# A nanobody interface on an SseB N-terminal domain protein

A lone arginine stood out on the surface studied here, the only basic residue in a patch made largely of leucines, prolines and alanines, with glutamates in its loops. The patch belonged to an SseB protein N-terminal domain-containing protein from Streptomycetaceae, and the binder was a nanobody (VHH) of 115 residues. All structures and binding effects described below were predicted by computation, and none was measured.

Target sequence: MYAIRLELVPPPVADGCPEAAGAGPVRALLLRLPLDGARVCHARVREDGDGLVAVCFLTSSSLLAAEWALRAGARALVGPEGPLAGWSVARCEADPWFALGRWQDRARS

Starting nanobody: QLQLVESGGGLVQAGGSMRLSCAASRNIINLVTGWHRQAPGKQRELVAKILLVFIQYADSVKGRFTISRDNTKNTVYLQMNSLKVEDTAVYYCAATNFITGITYWGQGTQVTVSS

The predicted pose of the binder on its target:
């Protein structure tokens, strides 16, 4: 299982932004993402300023595959057809803090 | 495939209310669902869409229209209050897989607001 950090930034003020894009609802979206060759098994989401920071735990063939899959899913979330249309993806990459502790997840497999 | 069937349209006086329903032929929990409308001579425009708790409204309907979804009935609703003549249009139910971009459309239901 791989830990990927995702940072989401809302659109500038007074846009068509949903009033409440809180941590709980975004966590629910991430867990439901239909990713190619990967799956979000667990996610931790918190508010950070005006935006959100998530650490997503994915099953995948490799770390790079997990990053690519989540980045594609996040782009769809913020795309014009997505539930977070108008938001932007500021970061989507391996989580440096959880990379140090990922041996705990490997012990379960 | 997914089939969408709208109901609840008709004639209403300005200032009145109306509720539209859209029944889906299968589970829609993972789809962005909602309503678009097309007035004569105009392009189809988004009215409202919903996925889970994420809701977006067109600016022209904010505060007057409310979208909701009953996932157990695979049904999407649009409650329209304080109706105006400019709300007159054919209202289409839509469901979109936001990953693929594929959108399924209903046949449309006419809403006519008279002054």
């Amino acid at each position: 299982m791989y830990a990927i950090r995702l940072e989401l930034v809302p659109p500038p003020v007074a846009d068509g932004c949903p009033e409440a894009a809180g941590a709980g609802p975004v966590r629910a979206l991430l867990l439901r993402l239909p990713l190619d060759g990967a799956r979000v098994c667990h996610a931790r989401v918190r508010e950070d300023g005006d935006g959100l920071v998530a650490v997503c735990f994915l099953t995948s063939s490799s770390l790079l595959a997990a990053e690519w899959a989540l980045r594609a899913g996040a782009r769809a979330l913020v795309g014009p057809e997505g539930p977070l249309a108008g938001w932007s993806v500021a970061r989507c990459e391996a989580d440096p803090w959880f990379a140090l502790g990922r041996w705990q997840d490997r012990a379960r497999s | 495939q997914l089939q969408l069937v709208e109901s609840g349209g008709g004639l209403v006086q300005a200032g009145g209310s109306m509720r539209l329903s859209c029944a889906a032929s299968r589970n829609i929990i993972n789809l962005v669902t909602g309503w678009h409308r097309q007035a004569p001579g105009k392009q189809r425009e988004l009215v409202a869409k919903i996925l889970l708790v994420f809701i977006q409204y067109a600016d022209s309907v904010k505060g007057r229209f409310t979208i909701s979804r009953d996932n157990t009935k695979n049904t999407v609703y649009l409650q329209m209050n304080s109706l105006k003549v400019e709300d007159t249009a054919v209202y289409y139910c839509a469901a979109t897989n936001f990953i693929t971009g594929i959108t399924y459309w209903g046949q449309g239901t006419q809403v006519t607001v008279s002054s």

Residues were numbered sequentially along each chain, not by an antibody convention. Each round compared a variant with the parent sequence, meaning the best design up to that point.

## The CDR1 and CDR3 loops and the flank of CDR2

When the binder underwent I29Y+F98V in round 1, its complex with the target was predicted to form less readily. The mutations added an aromatic ring to CDR1 and removed one from CDR3. Neither the starting nanobody nor the variant could be placed reliably on the target, so contacts offered no explanation.

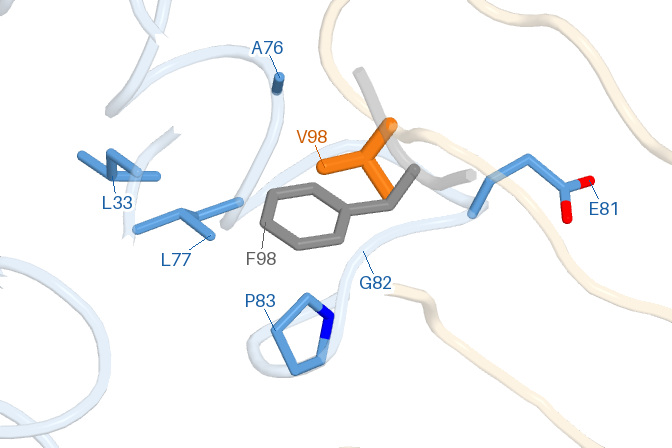
The binder's F98V mutation is shown near target Leu33, Leu77 and Pro83, with the old side chain in gray, the new one in orange and target residues in blue. Here and below, any dashes link polar atoms that lie close in one sampled model; the description keeps to bonds found in a majority of the models.

For N30D+T96F, in round 2, the computed verdict was worse binding. The pair put a negative charge in CDR1 and a bulky ring in CDR3. The binding geometry was again uncertain, neither mutation could be singled out, and the starting sequence remained the parent.

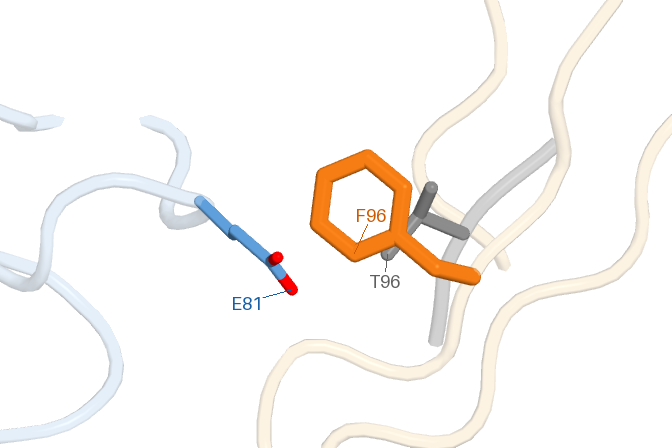
The binder's T96F mutation is shown beside target Glu81.

According to the prediction for round 3, Y57R+F98Y made the binder better at holding the target. The complex now had a well-defined arrangement, with the binder's Tyr98 lying against target Leu33, Ala76, Leu77, Glu81, Gly82 and Pro83. Tyrosine plausibly suited this partly apolar, partly polar surface, since it adds a hydroxyl to the phenylalanine ring. The binder's Arg57, in CDR2, made no consistent contact at this stage, but the gain could not be assigned to either mutation alone. Both were carried forward.

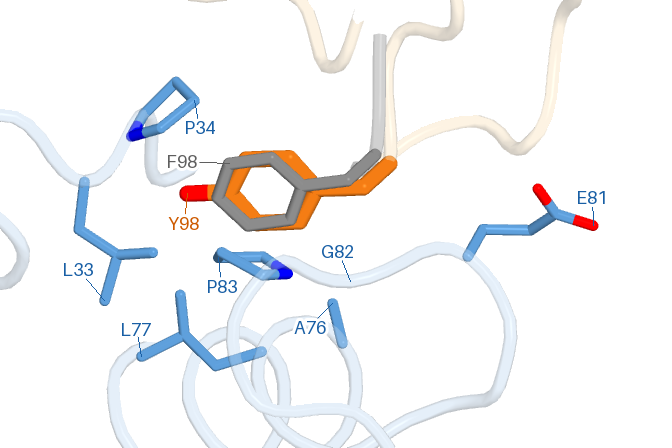
The binder's F98Y mutation is shown among target Leu33, Pro34, Ala76, Leu77, Glu81, Gly82 and Pro83.

## The apolar surface beneath CDR2 and CDR3

Bearing F54I+Y98K in round 4, the binder was predicted to bind far less strongly. In the parent sequence, Phe54 of CDR2 rested on an apolar patch formed by target Ala21, Pro25, Val26, Leu29, Pro83 and Leu84. With that ring removed and a charged chain replacing Tyr98, the nanobody had no dependable placement. Lost aromatic packing was a likely cause, at either position or both.

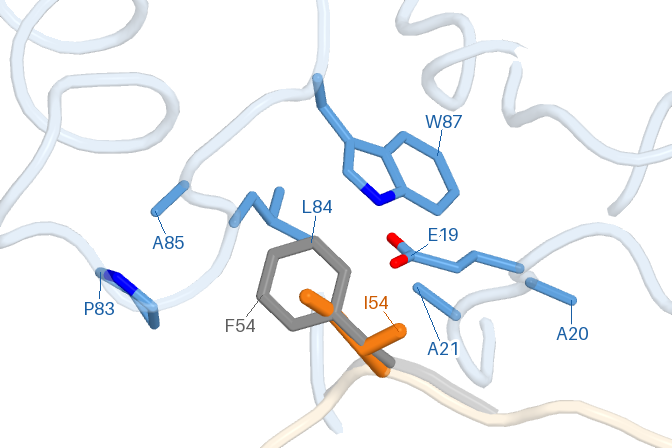
F54I is shown near target Glu19, Ala21, Pro83, Leu84 and Trp87, with the old binder superimposed on the new pose.

Carrying F54Y+I99R in round 5, the binder was expected to engage the target far less readily. The parent's Phe54 had sat among apolar side chains and its Ile99, in CDR3, against target Pro34, whereas the variant's position was unresolved. A hydroxyl could be costly to bury in such a patch, although this round could not separate that effect from the added charge.

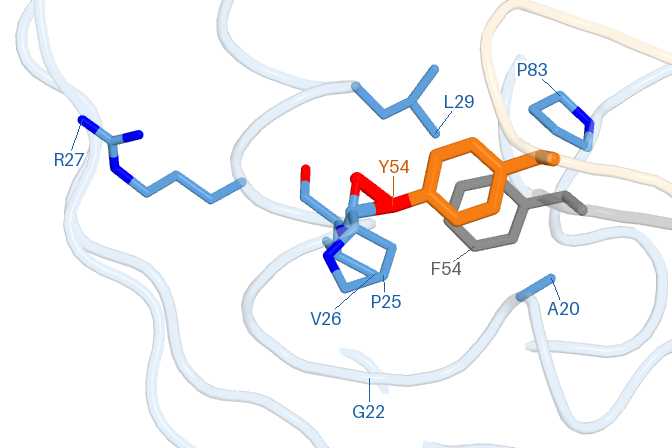
The binder's F54Y mutation is shown near target Pro25, Val26, Arg27, Leu29 and Pro83.

In the I99R variant of round 6, the modelled association was weaker than in the parent sequence. Arg99 still lay against target Pro34 and added a hydrogen bond to its backbone, while the binder's Ile55 gained a backbone-to-backbone hydrogen bond with target Glu19. These gains did not explain the decline. The loss was milder than in round 5, however, suggesting that F54Y had done additional harm there.

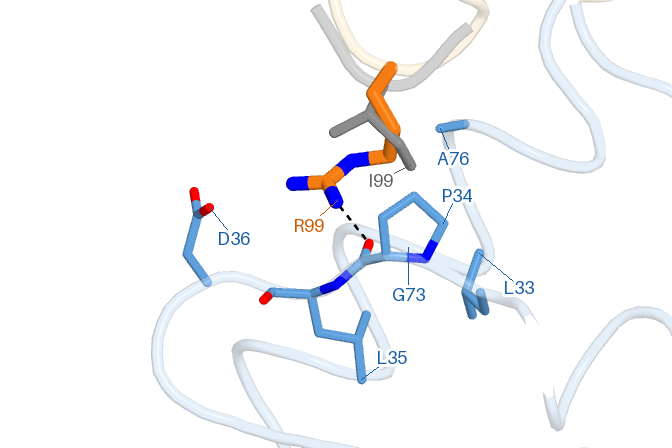
The binder's I99R mutation is shown with target Leu33, Pro34, Leu35 and Asp36.

With F54L+Y98N introduced in round 7, the complex was predicted to form much less readily. Both parental rings had spread across target leucines and Pro83, and without them no reliable binding mode emerged. Leucine preserved apolar character and asparagine offered a polar tip, but neither supplied the broad, flat face that this surface appeared to favor.

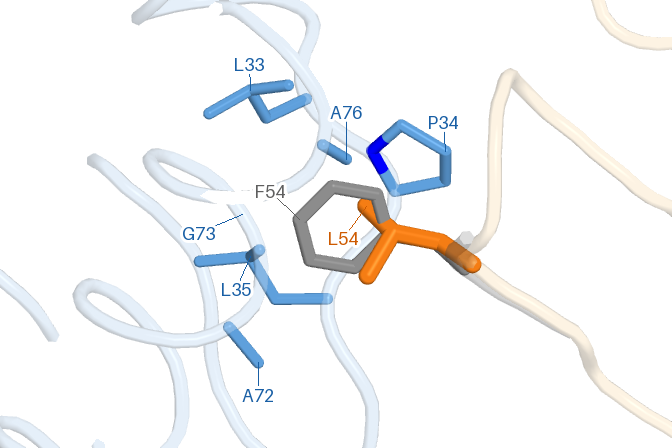
F54L is shown near target Leu33, Pro34, Leu35 and Ala76, with the old binder superimposed on the new pose.

For Y98R alone, in round 8, the computed call was far worse binding. The tyrosine's fit between target Leu33, Leu77 and the Glu81 to Pro83 loop gave way to an uncertain placement. This single mutation showed that the binder's position 98 mattered in its own right. A positive charge was evidently no substitute for the ring, despite the nearby glutamate.

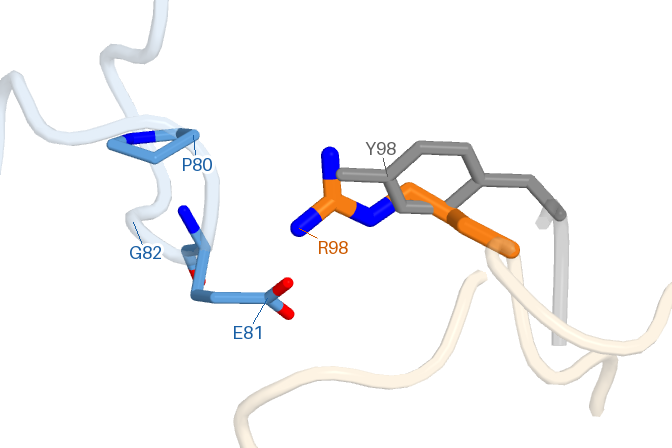
Y98R is shown near target Pro80, Glu81 and Gly82, with the old binder superimposed on the new pose.

## Along the target's Pro80 to Pro83 loop

According to the prediction for round 9, I29V+K49L left the binder far worse at holding the target. In the parent sequence, Ile29 only grazed target Arg32, while Lys49 of CDR2 donated a hydrogen bond to the backbone of target Pro80. The variant could not be positioned with confidence. Because a leucine side chain cannot make that bond, K49L was the more plausible cause, though it was not tested alone.

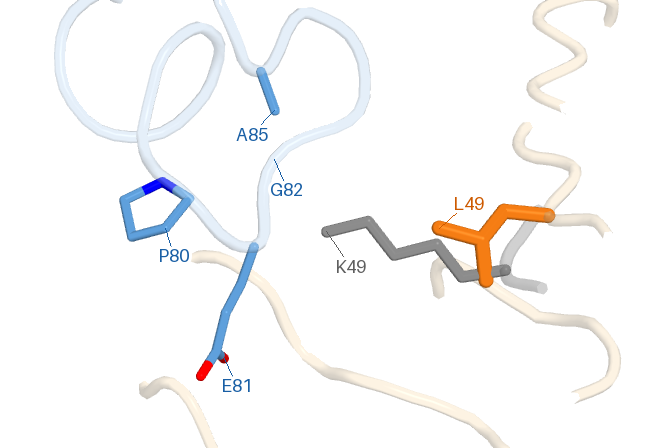
The binder's K49L mutation is shown beside target Pro80, Glu81, Gly82 and Ala85.

Bearing L51V in round 10, the binder bound less strongly in the prediction. Both the old and the new CDR2 side chain touched target Pro83, so no contact partner was lost. The shorter, beta-branched valine may simply have covered the proline less well.

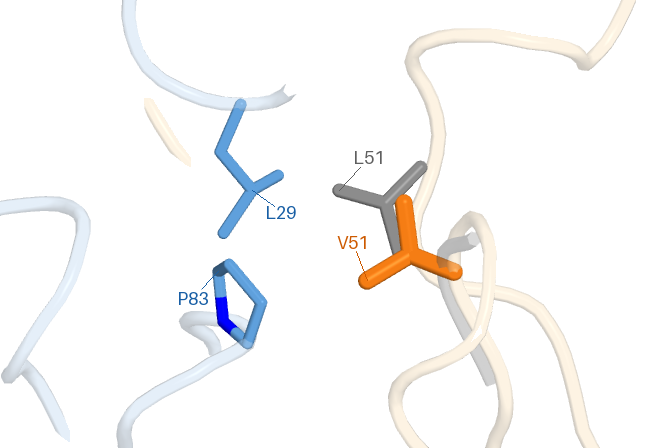
The binder's L51V mutation is shown with target Leu29 and Pro83.

Carrying L51Y in round 11, the binder was expected to engage the target more readily. Tyr51 kept the contact with target Pro83 and also reached target Leu29 on the neighboring helix. Together with the valine result, this suggested that the position rewarded a side chain long enough to span loop and helix. L51Y entered the parent sequence.

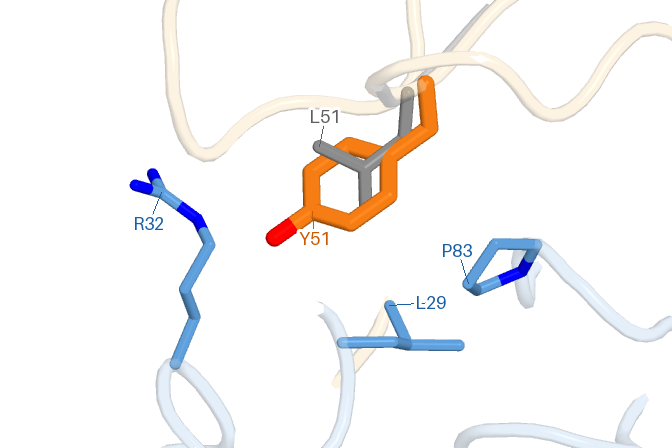
The binder's L51Y mutation is shown with target Leu29, Arg32 and Pro83.

In the Y98V variant of round 12, the modelled association was far weaker than in the new parent. Tyr98 had linked target Leu33, Ala76 and Leu77 with the Glu81 to Pro83 loop, and valine left the complex without a clear geometry. Apolar character alone seemed insufficient, presumably because so small a side chain could not fill the site.

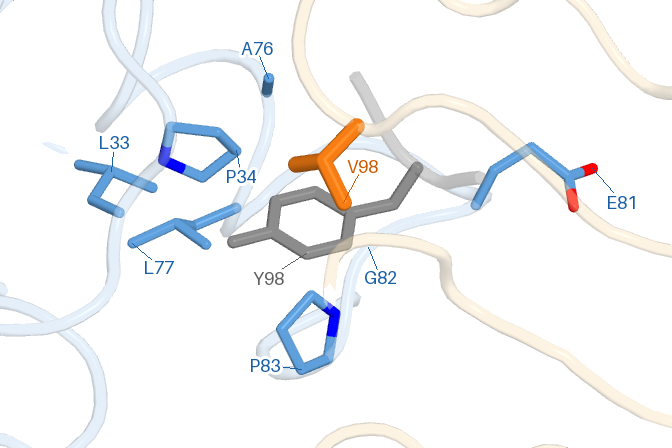
The binder's Y98V mutation is shown among target Leu33, Ala76, Leu77, Glu81 and Pro83.

## Around the target's Arg32 and Glu81

When the binder underwent I29R+L52D in round 13, the complex was predicted to form more readily. The parent's Leu52, in CDR2, had leaned on target Leu29 and Arg32, whereas Asp52 formed a salt bridge with that arginine. In CDR1, Arg29 lay against target Arg32, as Ile29 had by then, and hydrogen-bonded to it through the binder's backbone, although this brought like charges close together. Elsewhere, the binder's Tyr51 gained a hydrogen bond to target Arg32, and its Val32 met target Pro83. This polar network probably outweighed any repulsion, and both mutations were kept.

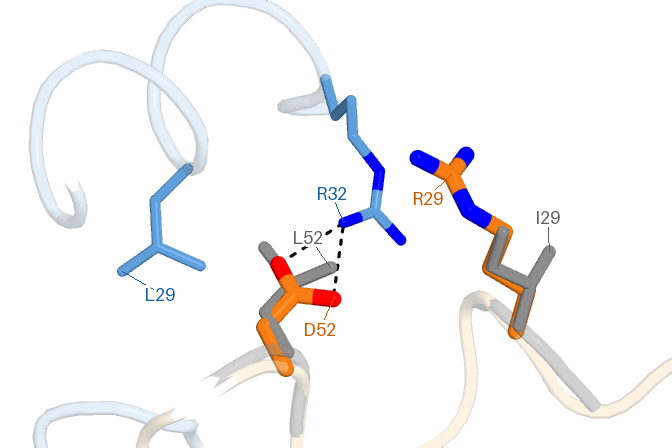
The binder's I29R+L52D mutations are shown with target Leu29 and Arg32.

For Y98T, in round 14, the computed verdict was far worse binding. The broad contact of Tyr98, reaching from target Leu33 to Glu81 and Pro83, was replaced by no trustworthy arrangement. Threonine retained a hydroxyl but lacked the ring and its reach, and the new bonds around target Arg32 apparently could not compensate.

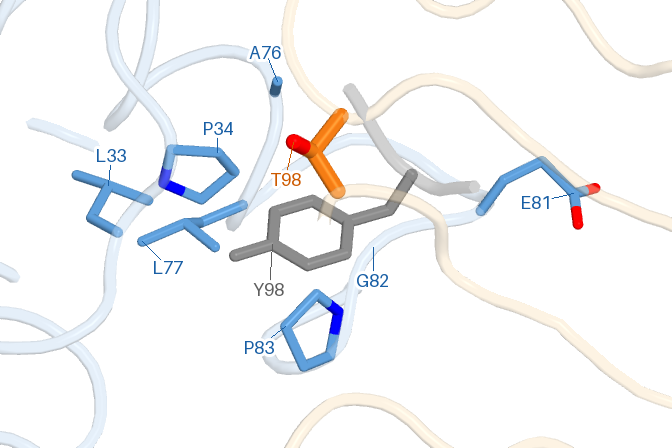
The binder's Y98T mutation is shown among target Leu33, Ala76, Leu77, Glu81 and Pro83.

According to the prediction for round 15, K49H+I99V made the binder worse at holding the target. His49 rested against target Glu81 instead of hydrogen-bonding to the Pro80 backbone, and the binder's Tyr98 lost its own contact with Glu81. Val99 still touched target Pro34, as isoleucine had. The contact changes pointed to the loss of the long lysine donor, in keeping with round 9, but a contribution from I99V could not be excluded.

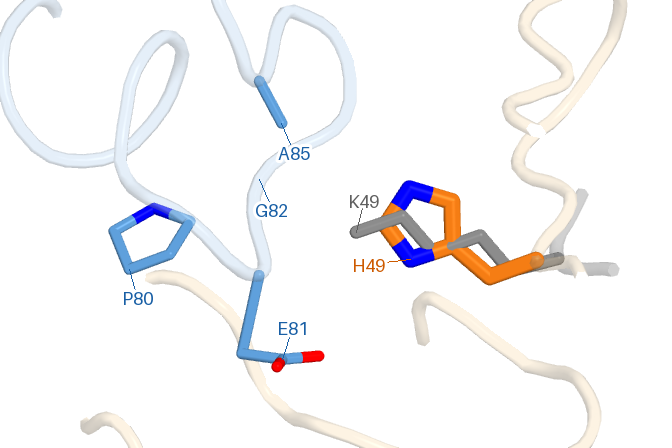
The binder's K49H mutation is shown beside target Pro80, Glu81, Gly82 and Ala85.

Bearing R29I+Q56R in round 16, the binder was predicted to bind less strongly. Ile29 kept the backbone hydrogen bond to target Arg32 and removed the nearby like charge, but no longer packed against that residue. In CDR2, Gln56 had only brushed target Glu19 and Ala85, and Arg56 brushed Ala85 alone. The packing of Arg29 may therefore have been useful, although Q56R confounded the comparison. The parent sequence was retained.

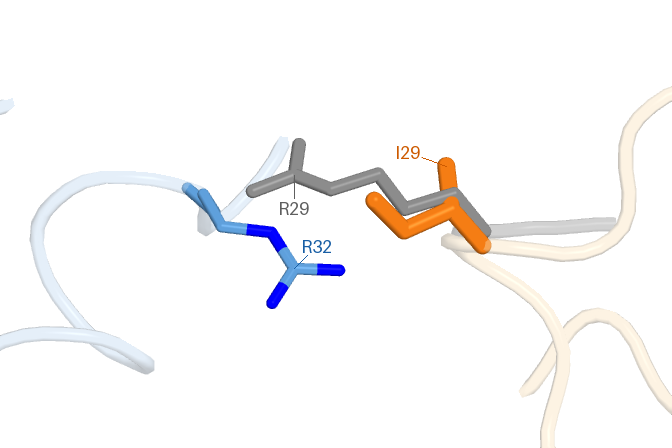
The binder's R29I mutation is shown beside target Arg32.

## The interface as a whole

The best design overall came from round 13 and carried I29R+L51Y+L52D+Y57R+F98Y. It was predicted to bind far better than the starting nanobody, through a confidently modelled interface.

Final nanobody: QLQLVESGGGLVQAGGSMRLSCAASRNIRNLVTGWHRQAPGKQRELVAKIYDVFIQRADSVKGRFTISRDNTKNTVYLQMNSLKVEDTAVYYCAATNYITGITYWGQGTQVTVSS

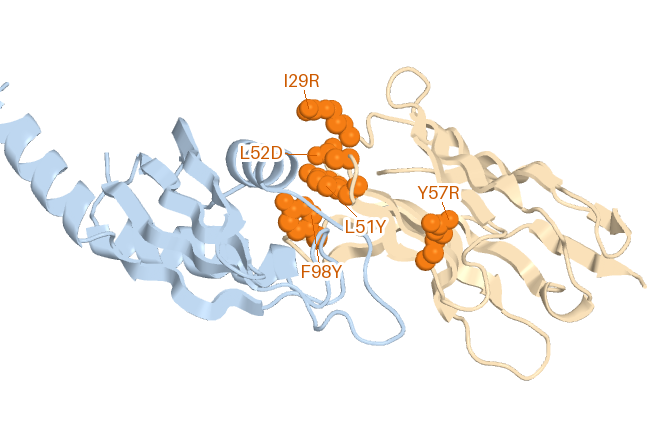
The whole final complex is shown with the target in pale blue, the binder in pale orange and the side chains that differ from the start as orange spheres.

The predictions favored a binder that gathered aromatic rings around target Pro83. Tyr98 covered the side toward target Leu33 and Leu77, Phe54 the apolar patch around Pro25 and Val26, and Tyr51 the span to Leu29. The binder's Val32, Val53, Ile55, Thr96 and Ile99 added smaller packing contacts.

Around this core, the favored design met polar target groups with polar partners. Target Arg32 received a salt bridge from Asp52 and hydrogen bonds from Asn30, Tyr51 and the backbone of Arg29. The binder's Lys49 reached the backbone of target Pro80, and Arg57, initially without a steady partner, formed a salt bridge with target Glu19 in the final model.

The predictions most clearly disfavored small or positively charged replacements for Tyr98, and more moderately valine at binder position 51 and arginine at 99. Every variant that replaced Phe54 or Lys49 also fared worse, though always alongside a second mutation. Overall, they favored tyrosines at 51 and 98, an apolar ring at 54, a long hydrogen-bond donor at 49, isoleucine at 99, and an acidic residue at 52 accompanied by Arg29 to meet the target's arginine.